# Editing a minibinder against Pcc1

An arginine on one of the target's helices offers a binder both a charged tip and a long, greasy stem. Beside that helix runs an exposed strand edge. The target is the transcription factor Pcc1 from an unclassified Candidatus Bathyarchaeota.

Target sequence: MKAHVIVRLNFPSERRLKIVLDALQPETKTPPSFRSRVKVEGVGTTLTLSFEASDTSALRAALNSYLRWINIVNDSCLVLDSIRKEQIENT

Starting 65-residue binder: HEYEVEDGKLRLRVRIVFEDENESVSDEDIEELYEMFLDFYRRLAESSGEDADEYDMDVTVTFEN

In silico complex, binder last:
Amino acid sequence: MKAHVIVRLNFPSERRLKIVLDALQPETKTPPSFRSRVKVEGVGTTLTLSFEASDTSALRAALNSYLRWINIVNDSCLVLDSIRKEQIENT
Amino acid sequence: HEYEVEDGKLRLRVRIVFEDENESVSDEDIEELYEMFLDFYRRLAESSGEDADEYDMDVTVTFEN
């Protein structure tokens, strides 16, 4: 059995995509599990993740890892945006 | 199997395709994958506030022998 997953996630802006994409690139440089492979691409405002795995357990592990990281990075962007707004208002 | 969730502000589509009958993939495996994508997208939408409807997500899962 072989599984392929393509995730296309469209962000509100190219800035948000770039931040997430840059955070994901180091993750892709770690040697993948011998049972899975992940590719990360960004074009315009769309992030594309491509997964290949030899079984459902390896697939879920890879997906869970990348999706959780995307959530963390996106949450951080929103927090930083709030801080920047406050700094502008206080100047 | 094909699962689609599409409603106003919730722009998540999940499609699960079997090219051949695949006995190594259970209904529970399929449901766990779907729940993982749904949980991710719900969290993304919750953390985005007013920007939530600016996100769009499409997932295609293909199983083959």

All structures and outcomes here are computed rather than measured, each effect coming from a comparison of how predicted interfaces score.

At the start, the binder's helix covers the target from that arginine, Arg60, to Asp75, and its second strand pairs with the target's edge. Each candidate edits the incumbent, the best design so far, and its edits carry forward only if it takes over. Residues belong to the binder unless marked as the target's.

## Val25Leu, Arg43Asn, Glu54Met, Thr60Ile

What happens when the edits reach Arg43, salt-bridged to target Asp75, and Thr60, backbone-paired with target Ile6? The set is predicted to be harmless. The bridge disappears, suggesting it is dispensable, while Ile60 keeps the pairing and adds side-chain contact.

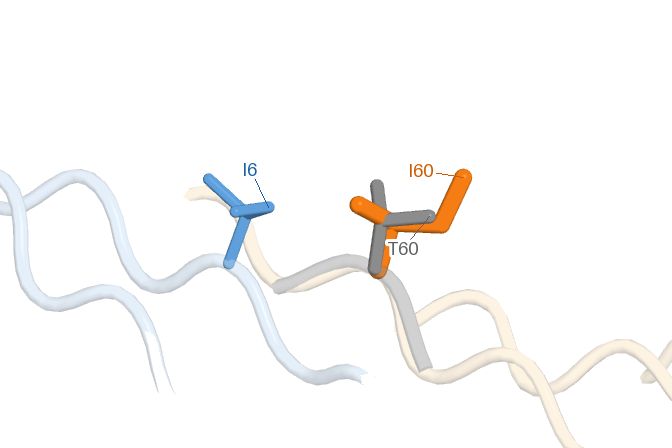
Thr60Ile beside target Ile6, with the old side chain gray, the new one orange and target residues blue. The close-ups each come from a single predicted structure, whose polar contacts are dashed; a bond that most other predictions lack is treated as absent in the text.

## Glu32Asp, Phe37Tyr, Asp51Ala, Tyr55Gln

Glu32 bridges to target Arg60, Phe37 rests on target Leu63 and Leu67, and Tyr55 covers target Phe11 and Pro12. How do their replacements fare? They are expected to hurt badly, and no reliable pose emerges. Burying a hydroxyl among leucines may contribute, but no contacts are available to confirm it.

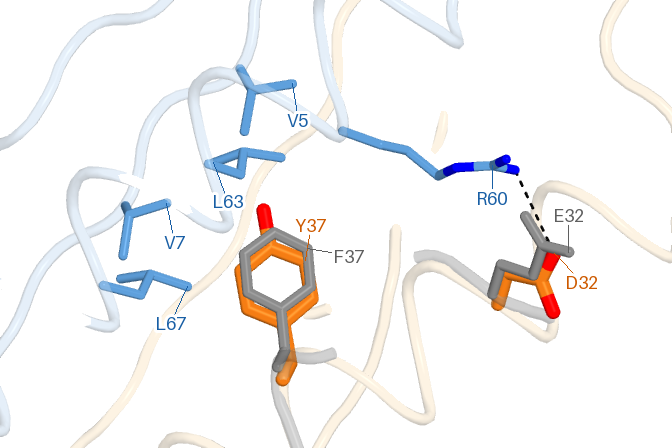
Phe37Tyr and Glu32Asp with target Val5, Val7, Arg60, Leu63 and Leu67.

## Leu33Asp, Asp51Ala, Glu64Arg

Can aspartate replace Leu33, which lies against target Leu59 and Arg60? This candidate is inferior by the score. Asp33 forms a salt bridge with target Arg60, which probably fails to repay the lost hydrophobic packing. Position 64 also loses its hydrogen bond to target His4.

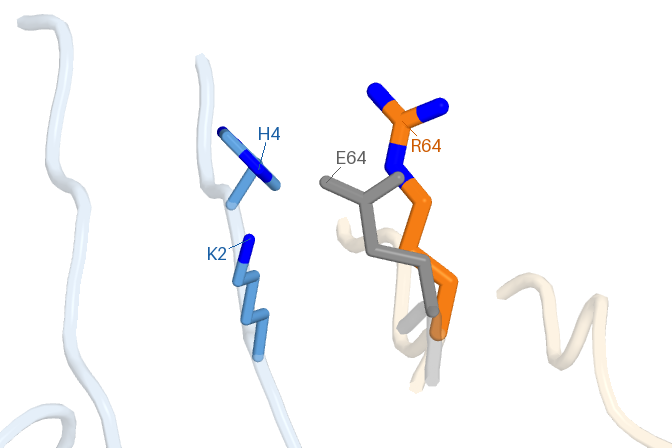
Glu64Arg near target Lys2 and His4.

## Ser24Thr, Arg43His, Glu54Ile

Arg43 touches target Asn71 as well as Asp75, so what does histidine do there? The score hardly moves. His43 touches both and hydrogen-bonds to the aspartate, apparently an adequate substitute.

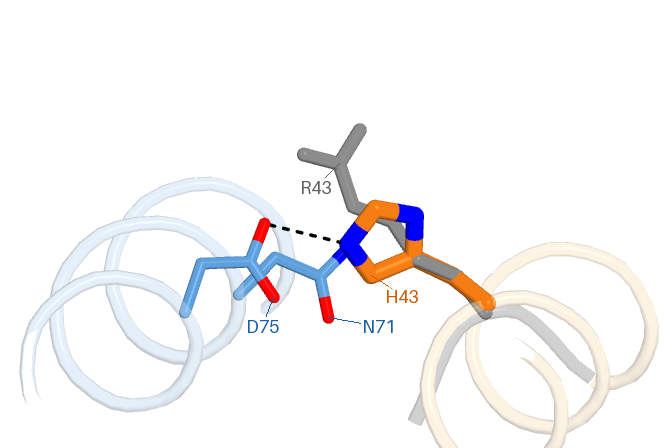
Arg43His beside target Asn71 and Asp75.

## Leu44Asn, Glu54Tyr, Asp56Tyr, Phe63Trp

Leu44 contacts target Leu9 and Asn74, while Phe63 contacts target Ala3 and Thr56. What follows when one turns polar and the other grows? The edits are predicted to be harmful. Asn44 hydrogen-bonds to target Asn71 and Asn74 but leaves Leu9, and Trp63 keeps only target Ala3. Lost packing may be responsible, though Ser47 and Tyr55 also lose hydrogen bonds.

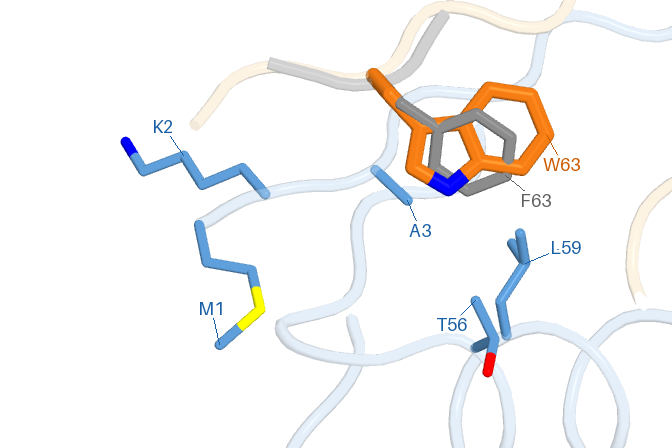
Phe63Trp among target Met1, Lys2, Ala3, Thr56 and Leu59.

## Asn22Leu, Leu44Asn, Val61Trp

What if Leu44Asn comes with a bulky replacement for Val61, which sits against target Val5? This combination is expected to hurt. Asn44 only grazes the target, Trp61 finds no stable contact, and the binder shifts, bringing its first strand to target Leu9 and Asn10. Tryptophan may be too large for the original arrangement.

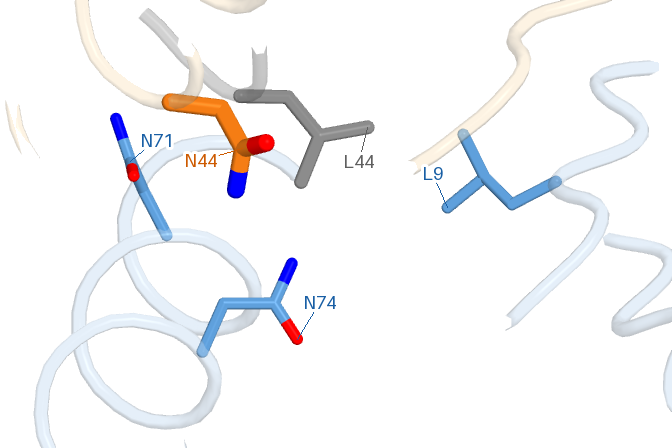
Leu44Asn near target Leu9, Asn71 and Asn74.

## Phe40Arg, Leu44Ala, Glu54Asn

Phe40 nestles among target Leu9, Leu67, Ile70 and Asn71. Does arginine suit that spot? The candidate is far inferior by the score and cannot be placed with confidence. A charge in a largely nonpolar patch, beside a shortened residue 44, is a plausible cause.

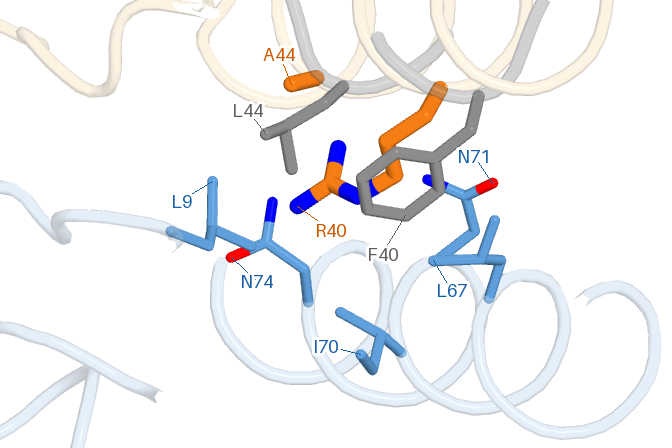
Phe40Arg and Leu44Ala laid onto the incumbent's pose, with target Leu9, Leu67, Ile70, Asn71 and Asn74.

## Ser47Leu, Met57Leu, Thr60Asn, Glu64Ile

Ser47 hydrogen-bonds to target Asp75, and the other three residues line the target's strand edge. What does replacing them all do? It is predicted to be harmless. Leu47 leans on target Asp75, while the edited strand positions disengage. The first strand pairs with target Arg8 and Asn10 instead, which seems to compensate.

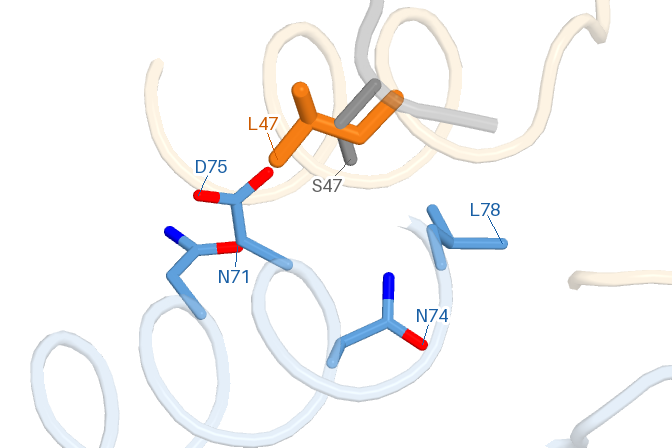
Ser47Leu with target Asn71, Asn74, Asp75 and Leu78.

## Glu32Tyr, Leu33Lys, Asp58Gln, Thr60Gln

Glu32 and Leu33 both meet target Arg60, while Asp58 and Thr60 pair with the target's backbone. How does this set fare? It is expected to hurt greatly, leaving no trustworthy pose. Removing an acid and adding a lysine beside the arginine probably turns attraction into repulsion.

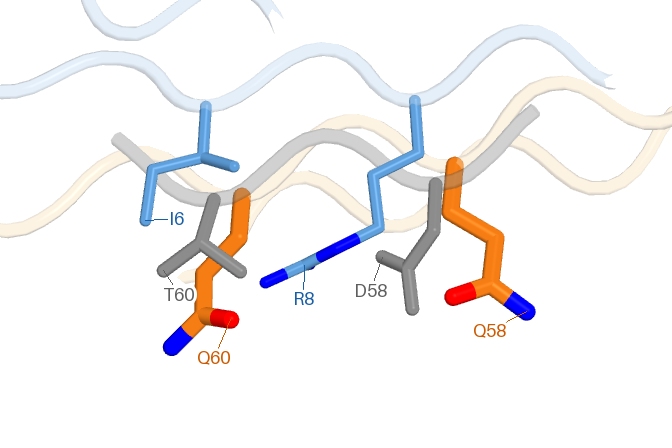
Thr60Gln and Asp58Gln opposite target Ile6 and Arg8.

## Val25Glu, Ser48Asn, Glu54Lys

Ser48 brushes target Asn74 and Leu78, and Glu54 rests on target Pro12. Do edits at this rim matter? By the score, the candidate is level with the incumbent. Asn48 hydrogen-bonds to target Arg16 and the first strand moves in, but Lys54 and Tyr55 lose their packing, perhaps cancelling the gain.

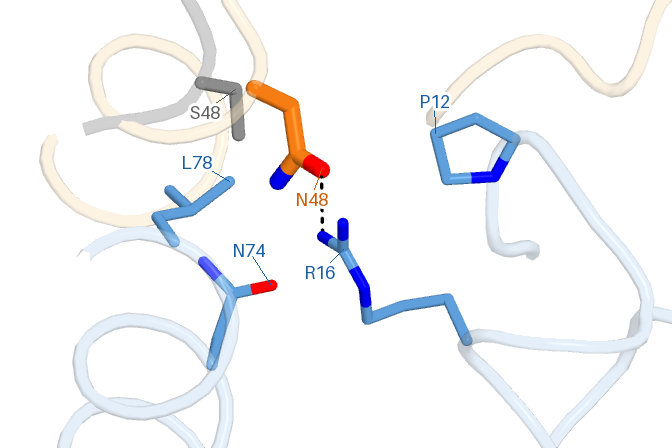
Ser48Asn with target Pro12, Arg16, Asn74 and Leu78.

## Tyr55Leu, Asp56Tyr, Glu64Phe

Besides covering the target's loop, Tyr55 hydrogen-bonds to target Arg16 and Asn74. Can leucine stand in? The edits are expected to make little difference. Leu55 retains only target Pro12, but Tyr56 and Phe64 keep their backbone bonds and add packing, which may offset the loss.

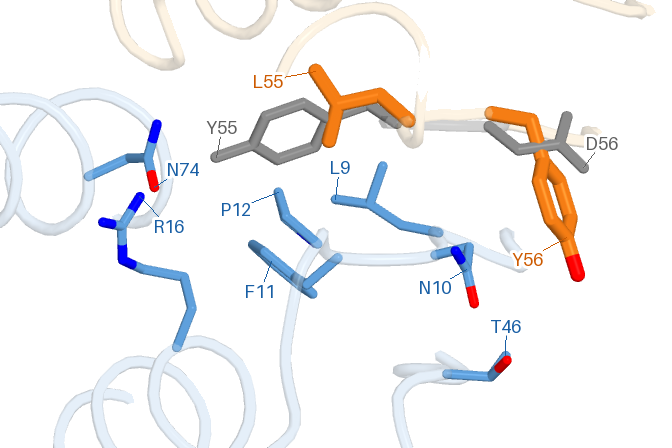
Tyr55Leu and Asp56Tyr near target Asn10, Phe11, Pro12, Arg16 and Asn74.

## Phe40Met, Ser48Trp, Met57Val

What if a flexible chain takes Phe40's patch while Met57, against target Val7 and Leu9, shrinks? The result is inferior by the score. Met40 reaches only target Leu67, and Val57 only target Leu9. Trp48's new hydrogen bond to target Asn74 apparently cannot make up for the thinner packing.

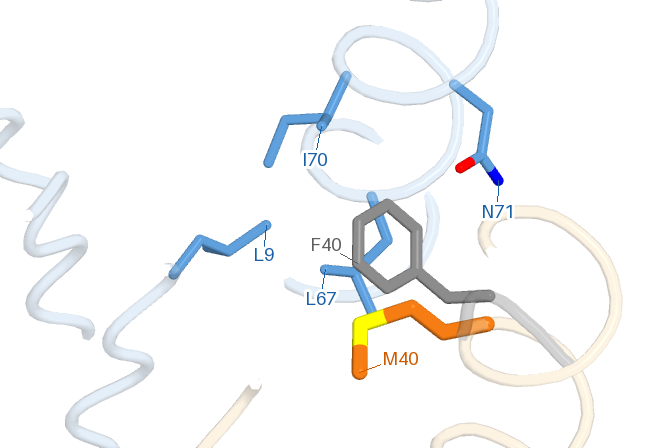
Phe40Met among target Leu9, Leu67, Ile70 and Asn71.

## Val5Pro, Asp20Gly, Ser48Asn

The binder's Val5 and Asp20 sit in loops with no lasting target contact, and Ser48 only skims the surface. Can editing them change anything? The set is predicted to be helpful and becomes the incumbent.

Asn48 bonds to target Arg16, and the first strand takes over the target's edge, with Arg11 paired to target Asn10 and Leu12 against target Leu9. Ser48Asn and a similar shift appeared earlier without benefit, so the loop edits may favor this arrangement, although neither is tested alone.

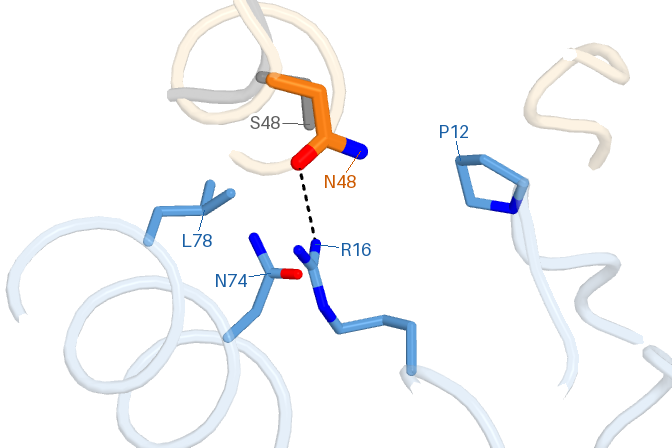
Ser48Asn amid target Pro12, Arg16, Asn74 and Leu78.

## Lys9Thr, Leu12Tyr, Phe18Val, Phe40Leu

Lys9, Leu12 and Phe18 now meet target Asn10, Leu9 and Ala3 respectively. What comes of changing them along with Phe40? It is expected to hurt. All three lose contact as the binder slips back toward its earlier pose, and Leu40 holds only target Leu67. Both strand and helix probably fit less well.

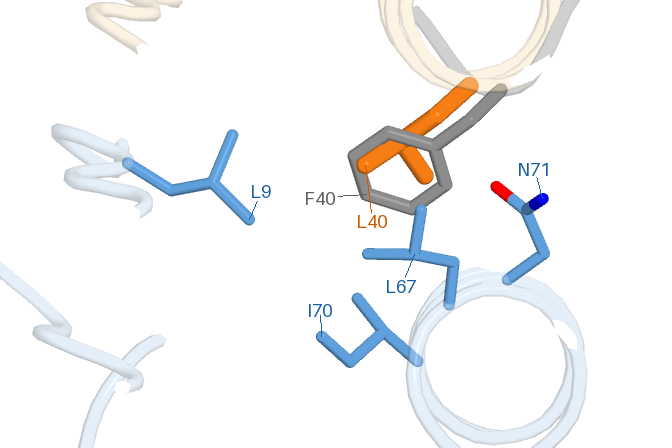
Phe40Leu with target Leu9, Leu67, Ile70 and Asn71.

## Arg13Ala, Val25Glu, Phe40Val

Arg13 pairs with target Arg8, and Val25 now touches target Met1 and Thr56. How do these edits fare with valine in Phe40's patch? They are predicted to be very harmful. Ala13 preserves the backbone bond, but Glu25 disengages and Val40 retains only target Leu67, likely leaving a gap.

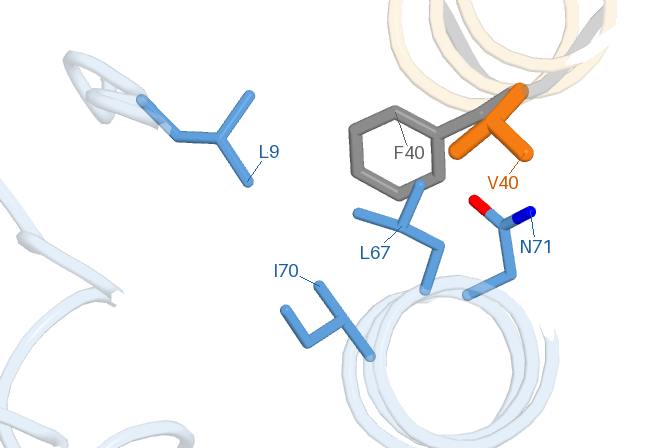
Phe40Val facing target Leu9, Leu67, Ile70 and Asn71.

## Glu6Arg, Leu12Ile, Val14Thr, Arg15His

Leu12 and Val14 lie against target Leu9 and Val7, and Arg15 pairs with target Ile6. Does the strand accept substitutes? By the score, this candidate is far inferior. Ile12 and His15 keep their contacts, but Thr14 only grazes the target and Lys9 loses its bond to target Asn10. A hydroxyl at a nonpolar position may be costly, though these modest changes do not fully explain the drop.

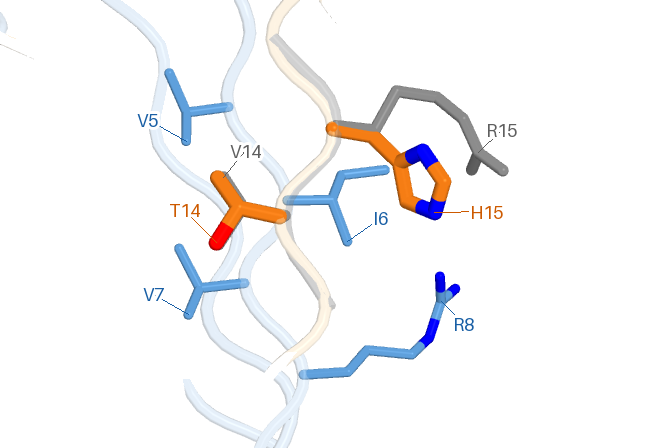
Arg15His and Val14Thr opposite target Val5, Ile6, Val7 and Arg8.

## Tyr3Phe, Val17Thr, Ser47Arg

Tyr3 has no steady partner, Val17 pairs with target His4, and Ser47 hydrogen-bonds to target Asp75. What do these edits bring? They are expected to help, and all carry forward. Thr17 keeps the pairing, Phe3 stays free, and Arg47 forms a salt bridge with target Asp75. Charge pairing is the likeliest reason, since the candidate with leucine here gained nothing, but the edit is not isolated.

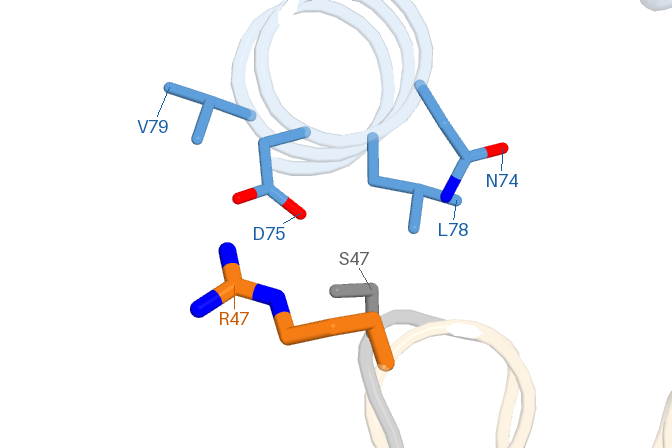
Ser47Arg with target Asn74, Asp75, Leu78 and Val79.

## Leu10Ile, Arg11Ala, Leu44Ile, Glu50Gln

Leu10 touches target Leu9 and Phe11, Leu44 touches target Leu9 and Asn74, and Arg11 pairs with target Asn10. What happens when the leucines are reshaped and the arginine trimmed? The candidate is superior by the score and becomes the incumbent.

Ile10 meets target Phe11 and Pro12, Ile44 keeps target Asn74, and Ala11 retains the backbone bond. Elsewhere, Phe3 settles onto target Arg8 and Thr46, and Arg47 onto target Leu78. This added packing may explain the gain, which cannot be assigned to one edit.

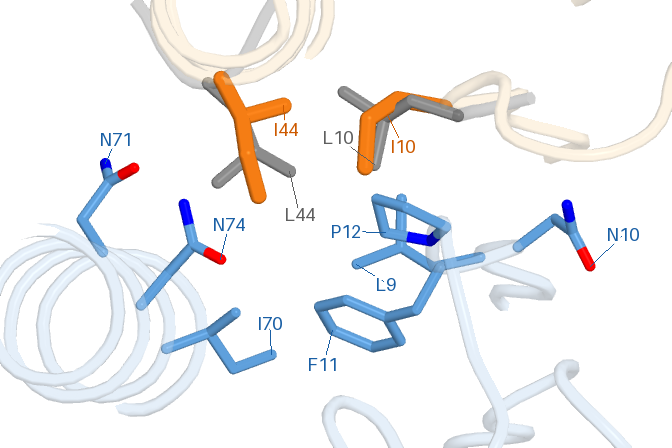
Leu10Ile and Leu44Ile near target Leu9, Phe11, Pro12 and Asn74.

## Gly8Pro, Glu19Val, Phe40Leu

Gly8 skims target Pro12, Glu19 bonds to target Lys2 and His4, and Phe40 still fills its patch. Does leucine serve in this setting? The set is predicted to be harmful. Pro8 gains packing, but Val19 loses target His4, Phe3 and Pro5 lose contacts, and Leu40 again reaches only target Leu67. The missing ring is a likely contributor.

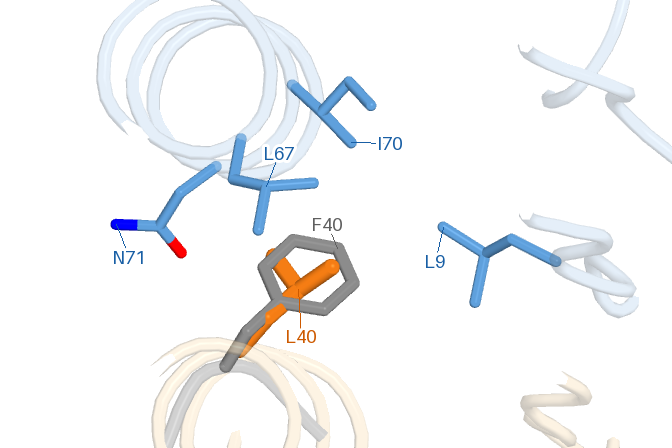
Phe40Leu beside target Leu9, Leu67, Ile70 and Asn71.

## What Pcc1 wants from a binder

The best design carries Tyr3Phe, Val5Pro, Leu10Ile, Arg11Ala, Val17Thr, Asp20Gly, Leu44Ile, Ser47Arg, Ser48Asn and Glu50Gln. It is far superior to the start by the score, and its interface is confidently predicted.

Final sequence: HEFEPEDGKIALRVRITFEGENESVSDEDIEELYEMFLDFYRRIAERNGQDADEYDMDVTVTFEN

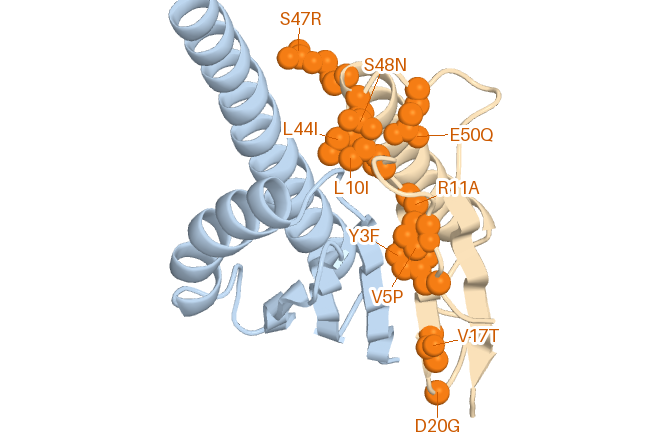
The final complex, with the target pale blue, the binder pale orange and side chains that differ from the start as orange spheres.

The predictions favor a strand paired with the target's edge from Lys2 to Asn10. Binder positions 11, 13, 15, 17 and 19 supply backbone bonds that can survive side-chain changes. Between them, nonpolar Leu12, Val14, Ile16 and Phe18 meet target Leu9, Val7, Val5 and Ala3.

On the helix, the predictions favor hydrophobic side chains at 33, 36, 37 and 44, and phenylalanine at 40, where no replacement tried spans the same patch. Complementary charges flank this core, with Glu32 facing target Arg60 and Arg47 facing target Asp75.

The changes to avoid are polar or charged residues at 14, 33, 37 or 44, and loss of the ring at 40, which appeared only in inferior candidates. Because edits always came in groups, each of these preferences remains an inference.